# Fitting a nanobody to the surface of Crl

The surface covered by our nanobody was a stretch of helix with neighbouring strands and loops, where aromatic and aliphatic side chains lay among acidic ones. It belonged to the sigma factor-binding protein Crl of Photobacterium profundum.

Here is the target: MTTDTIFPPHGRLMTKLTALGPYLRKQQSKEGEFFFDCLASCISANKSPEEREFWGWWLVLTATDIGFEYRYDFGRYDAKGNWIKGTLPAKHTEAVLKTLDDFYVKLTKFVKEDCQLDLQASAELEEAVLGSA

And here is the starting nanobody, numbered sequentially along its chain: EVQLVESGGGLVQPGGSLRLSCAASGFTNPPVLMGWFRQAPGQEREFVALIFWNNGSTDYEDSAKGRFTISRDNAKNTVYLQMNSLKPEDTGVYFCAAPALGRGRSSLFDYWGQGTQVTVSS

Predicted structure:
Amino acid sequence: MTTDTIFPPHGRLMTKLTALGPYLRKQQSKEGEFFFDCLASCISANKSPEEREFWGWWLVLTATDIGFEYRYDFGRYDAKGNWIKGTLPAKHTEAVLKTLDDFYVKLTKFVKEDCQLDLQASAELEEAVLGSA
Amino acid sequence: EVQLVESGGGLVQPGGSLRLSCAASGFTNPPVLMGWFRQAPGQEREFVALIFWNNGSTDYEDSAKGRFTISRDNAKNTVYLQMNSLKPEDTGVYFCAAPALGRGRSSLFDYWGQGTQVTVSS
């Protein structure tokens, strides 16, 4: 058995992952690695749309020998949509996590039910739990 | 199943210090974050501090800033709240909490500890 036989073809994966919501970024994705992000909580809603910034998240989904693993981080998107690493304030955390949770529910269902594969946190997330290392 | 167990509460004089601990077990994947909340008699539970597990960043409610420090122990799956310069208004039951990804629920936090009492009184 090869990894090619346990995964849908890349094009079909892209189509299915795109259908999970407005999060997949095709330009930043490639075979075996899919990039998602979300502009989840507006920082200043009273500004004009082109000046608004957002708290949000990104998530990377990576193919492994037995399924997929994920890693993510939180931060800010400036008015031009550029990612800026930063501390997610407590007052925006609920709204931001809600969008991530909504996506994770759909992603989990797709991977486990449609692909019959495992979805696990990447070792990079577990190593971050260890702290200063 | 996920379990959160708080300890370290007690009676302390104003100006004193306490260190709360929250031992976590049963997580299959790292939690997104963990937080501390407190509830005084007759009041709603209020946010105190949080720490993001993936990057260690923290935030605090205004009255805790400069007095409280949330931290984690990499080896023990334990989150701490160091409380200094305690005031009578800090009195309450302190709860540790964590969210669960994939539940599809509206509430942010799904797992809660039993709580530990902190009393600041002369």

Every structure and binding effect you will meet was predicted by a model, and none should be taken as an experimental finding. Each mutant was made from the running best and compared with it.

## 1. G102L

Applied to the starting binder, G102L was predicted to be highly detrimental to binding. Gly102, in CDR3, had made a backbone hydrogen bond to Crl's Asp101, and with leucine there the nanobody could not be placed reliably. Glycine takes little room and allows unusual backbone angles, and either property may have mattered.

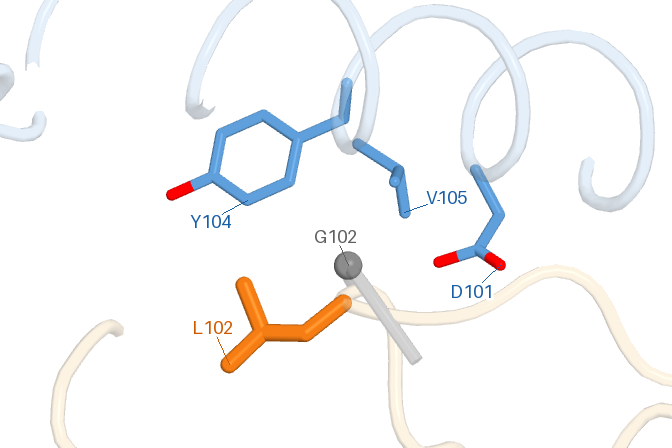
G102L is shown with Crl's Asp101, Tyr104 and Val105, with the old side chain gray, the new one orange and target residues blue. Each close-up shows one of several predicted models, with close polar atoms joined by dashes; only those that persist from model to model count as bonds in the text.

## 2. T58A

The computed binding call for T58A was a slight gain. This CDR2 position only grazed Crl's Thr87, whether as threonine or alanine, so the contacts did not explain the improvement. T58A joined the running best.

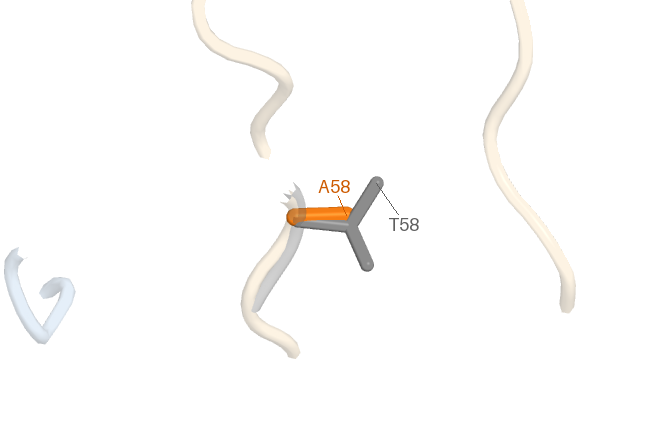
T58A is shown with no target residue near enough to draw.

## 3. F52L

Next the binder was modified through F52L, and its predicted affinity fell. Phe52, in CDR2, had rested against Crl's Phe74 and Leu88. Leucine kept both and added Crl's Thr87, while new contacts formed elsewhere. However, the binder's Val32 and Asp59 lost their packing against Crl's Leu97 and Ala90, respectively. Perhaps the broad aromatic ring seated the whole binder better.

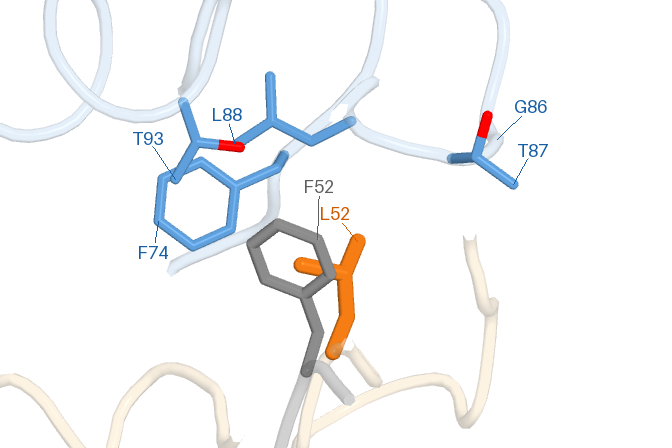
F52L is shown with Crl's Phe74, Thr87, Leu88 and Thr93.

## 4. P31V

With P31V installed, the nanobody was predicted to be a superior binder. Pro31, in CDR1, had brushed Crl's Tyr72, and valine lightly touched both that residue and Crl's Val129. The larger change was next door: the binder's Asn29 and Pro30 let go of Crl's Ala121, and Pro30 also left Crl's Glu126 and settled against its Tyr104. Removing a rigid proline may have let the loop reposition. P31V was carried forward with T58A.

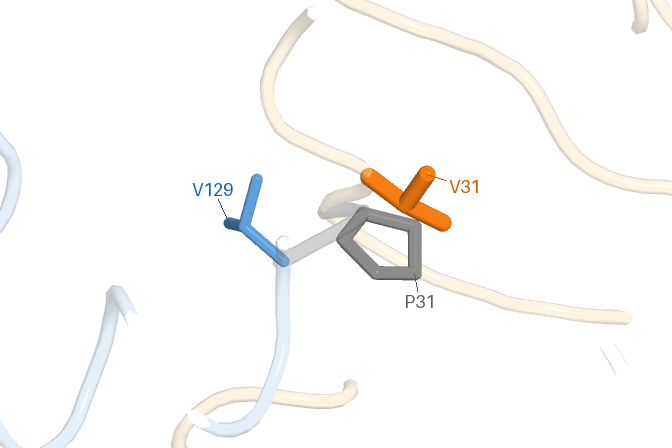
P31V is shown beside Crl's Val129.

## 5. G104K

The prediction for G104K read: probably a worse binder. By now Gly104, in CDR3, only skimmed Crl's Asp101. You might expect lysine to pair with that acid, but it found no lasting partner, and the binder's Leu33 lost contact with Crl's Leu97. A nearby opposite charge was apparently not enough.

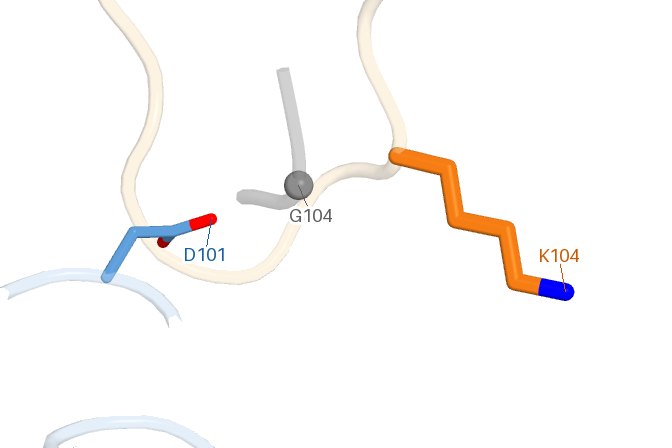
G104K is shown beside Crl's Asp101.

## 6. L101K

Applied to the running best, L101K was predicted to harm binding severely. The binder's Leu101, in CDR3, had nestled against Leu100, Asp101 and Tyr104 on the Crl helix. The lysine mutant had no dependable bound arrangement, plausibly because burying a charge against this largely nonpolar patch was too costly.

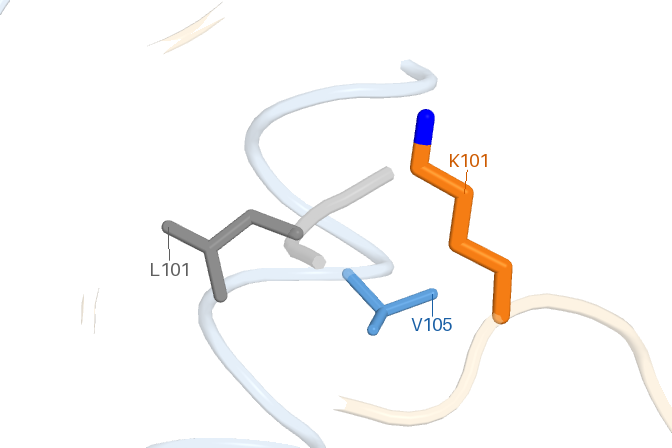
L101K is shown near Crl's Val105, with the old binder laid onto the new pose.

## 7. N55Y

The modelled binding call for N55Y was a large loss. Asn55, in CDR2, had hydrogen-bonded to Crl's Asp73, and with tyrosine the docking became uncertain. Tyrosine can donate a hydrogen bond too, but its bulk and longer reach probably did not suit the site.

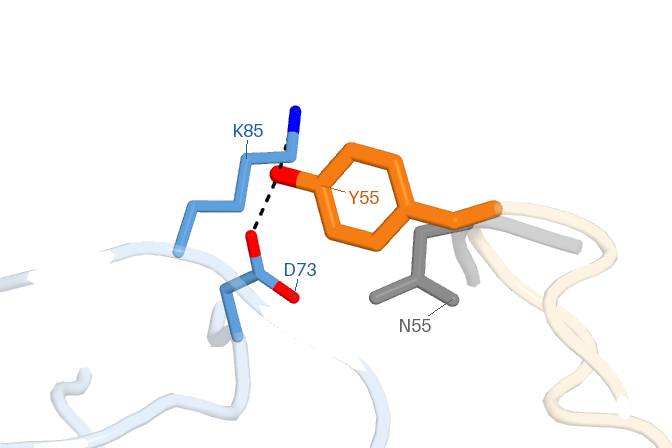
N55Y is shown with Crl's Asp73 and Lys85.

## 8. F52I

When the binder was modified through F52I, its computed affinity fell. The binder's Phe52 was by then touching Crl's Phe74, Leu88 and Thr93, and isoleucine kept only the first two. Despite gains elsewhere, the binder's Val32, Asn54 and Leu108 lost packing against Crl's Leu97, Tyr72 and Thr93, respectively. Taken with F52L, this suggested that the ring's size and shape mattered beyond simple hydrophobicity.

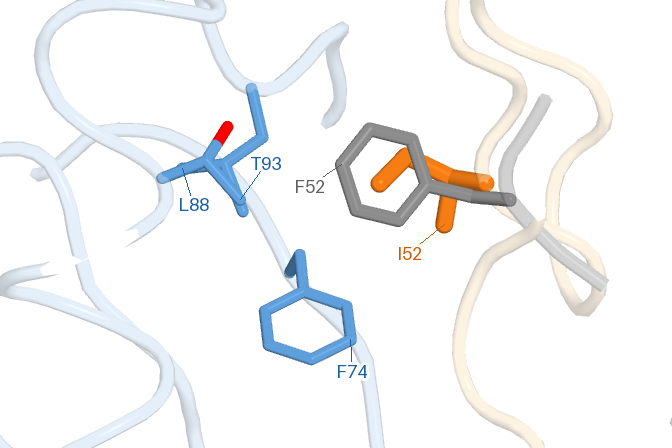
F52I is shown with Crl's Phe74, Leu88 and Thr93.

## 9. G102Y

With G102Y installed, the nanobody was predicted to be a far inferior binder. The glycine's backbone hydrogen bond to Crl's Asp101 again gave way to a complex that could not be modelled with confidence. An aliphatic and an aromatic replacement had now fared alike, pointing to a need for glycine's smallness or flexibility.

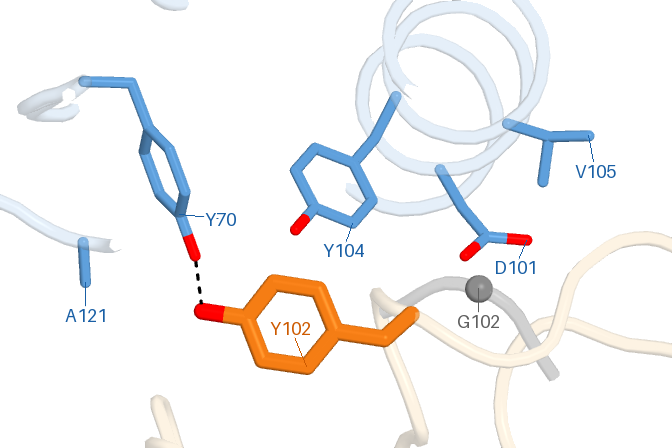
G102Y is shown with Crl's Tyr70, Asp101, Tyr104, Val105 and Ala121.

## 10. P99A

For P99A, the prediction was probably a better binder. Pro99, in CDR3, had leaned on Crl's Leu97, whereas alanine made no persistent target contact. The contacts therefore did not explain the gain, although a less constrained backbone might have helped. P99A entered the running best beside T58A and P31V.

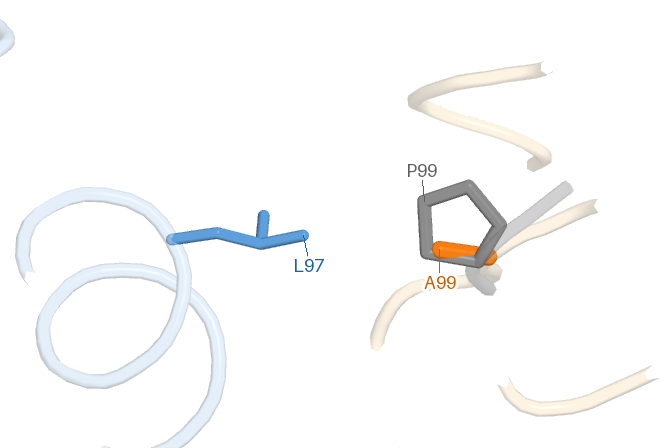
P99A is shown beside Crl's Leu97.

## 11. N54S

Applied to this new running best, N54S was predicted to be detrimental to binding. Asn54, in CDR2, had hydrogen-bonded to Crl's Asp73 and Tyr72 backbone while lying against its Tyr72 and Phe74. Serine lost the backbone bond and the Phe74 contact, presumably for lack of reach. Other contacts came and went, with the binder's Phe47 and Leu50 both leaving Crl's Ala90.

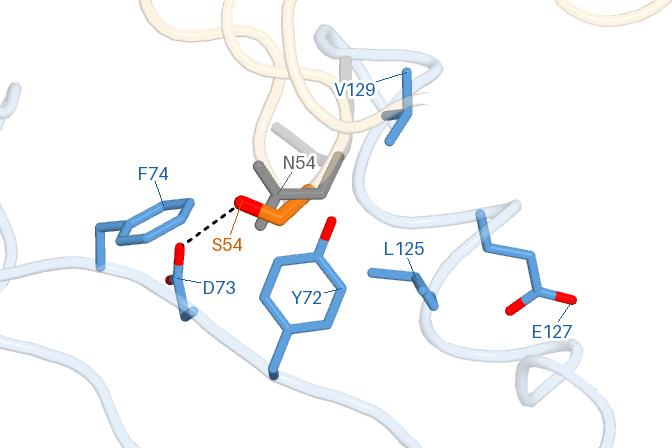
N54S is shown with nearby Crl residues, including Tyr72, Asp73 and Phe74.

## 12. V32M

The computed binding call for V32M was a loss. Val32, in CDR1, had bridged Crl's Tyr72, Phe74 and Leu97, but methionine retained only Leu97. The binder's Pro30 also came away from Crl's Tyr104, and the binder's Leu101 from Crl's Asp101. A compact, branched side chain seemed to fit this cluster better than a long, flexible one.

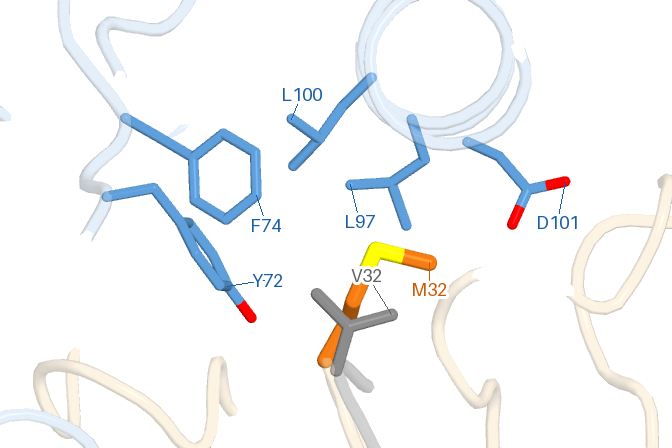
V32M is shown with Crl's Tyr72, Phe74, Leu97, Leu100 and Asp101.

## 13. R105S

The binder was then modified through R105S, and its predicted affinity held about steady. Arg105, in CDR3, had formed a salt bridge with Crl's Asp101. Serine engaged the same residue through a backbone hydrogen bond, and the binder's Pro30 picked up Crl's Ala133, which together may have compensated. The running best kept arginine.

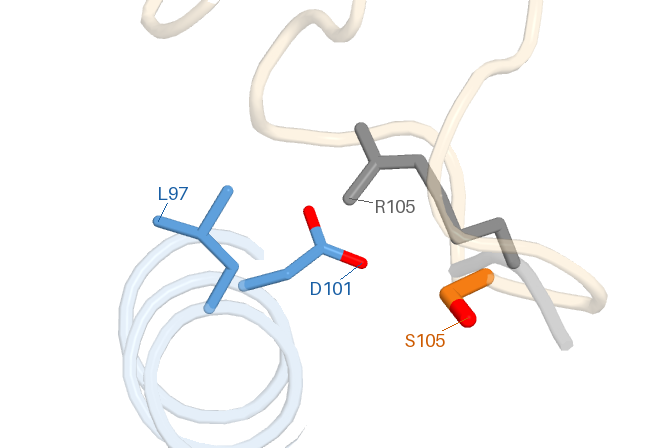
R105S is shown with Crl's Leu97 and Asp101.

## 14. S107H

With S107H installed, the nanobody was modelled as a roughly equivalent binder. Serine and histidine at this CDR3 position both made only glancing contact with Crl's Glu94, so there was probably little to gain or lose. The mutation was not kept.

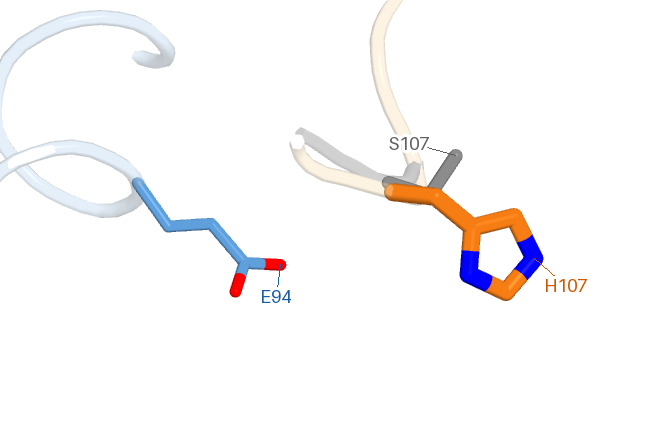
S107H is shown beside Crl's Glu94.

## 15. L101V

The prediction for L101V read: probably a slightly worse binder. Valine preserved leucine's contacts with Crl's Leu100 and Tyr104 but no longer reached its Asp101. Among other shifts, the binder's Val32 lost Crl's Phe74. Set beside L101K, this suggested that shortening the side chain cost much less than charging it. Leucine stayed.

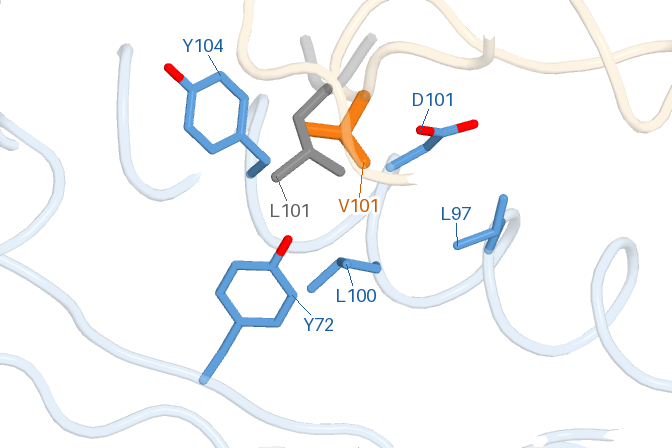
L101V is shown with Crl's Tyr72, Leu97, Leu100, Asp101 and Tyr104.

## What Crl wants from a binder

The overall best carried T58A, P31V and P99A. Its interface was modelled confidently, and it was predicted to bind far better than the starting design.

Here is its sequence: EVQLVESGGGLVQPGGSLRLSCAASGFTNPVVLMGWFRQAPGQEREFVALIFWNNGSADYEDSAKGRFTISRDNAKNTVYLQMNSLKPEDTGVYFCAAAALGRGRSSLFDYWGQGTQVTVSS

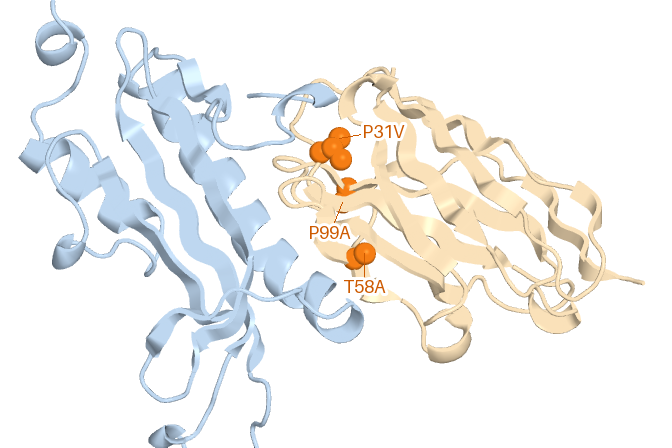
The final complex is shown with Crl pale blue, the binder pale orange and the side chains that differ from the start as orange spheres.

So what should you take away? The predictions favored preserving the central contacts and adjusting lightly engaged positions, with valine at binder position 31, alanine at 99 and, more modestly, alanine at 58.

For Crl's nonpolar surface, they favored the binder's compact Val32 against Tyr72, Phe74 and Leu97, its aromatic Phe52 against Phe74, Leu88 and Thr93, and its hydrophobic Leu101 against Leu100 and Tyr104. For Crl's Asp73, they favored asparagines at binder positions 54 and 55. For Crl's Asp101, they favored backbone hydrogen bonds from a CDR3 with glycines at 102 and 104, while the salt bridge from the binder's Arg105 appeared replaceable.

Above all, the predictions argued against bulk at binder position 102, lysine at 101 and tyrosine at 55. They also disfavored aliphatic substitutes at 52, serine at 54, methionine at 32 and lysine at 104.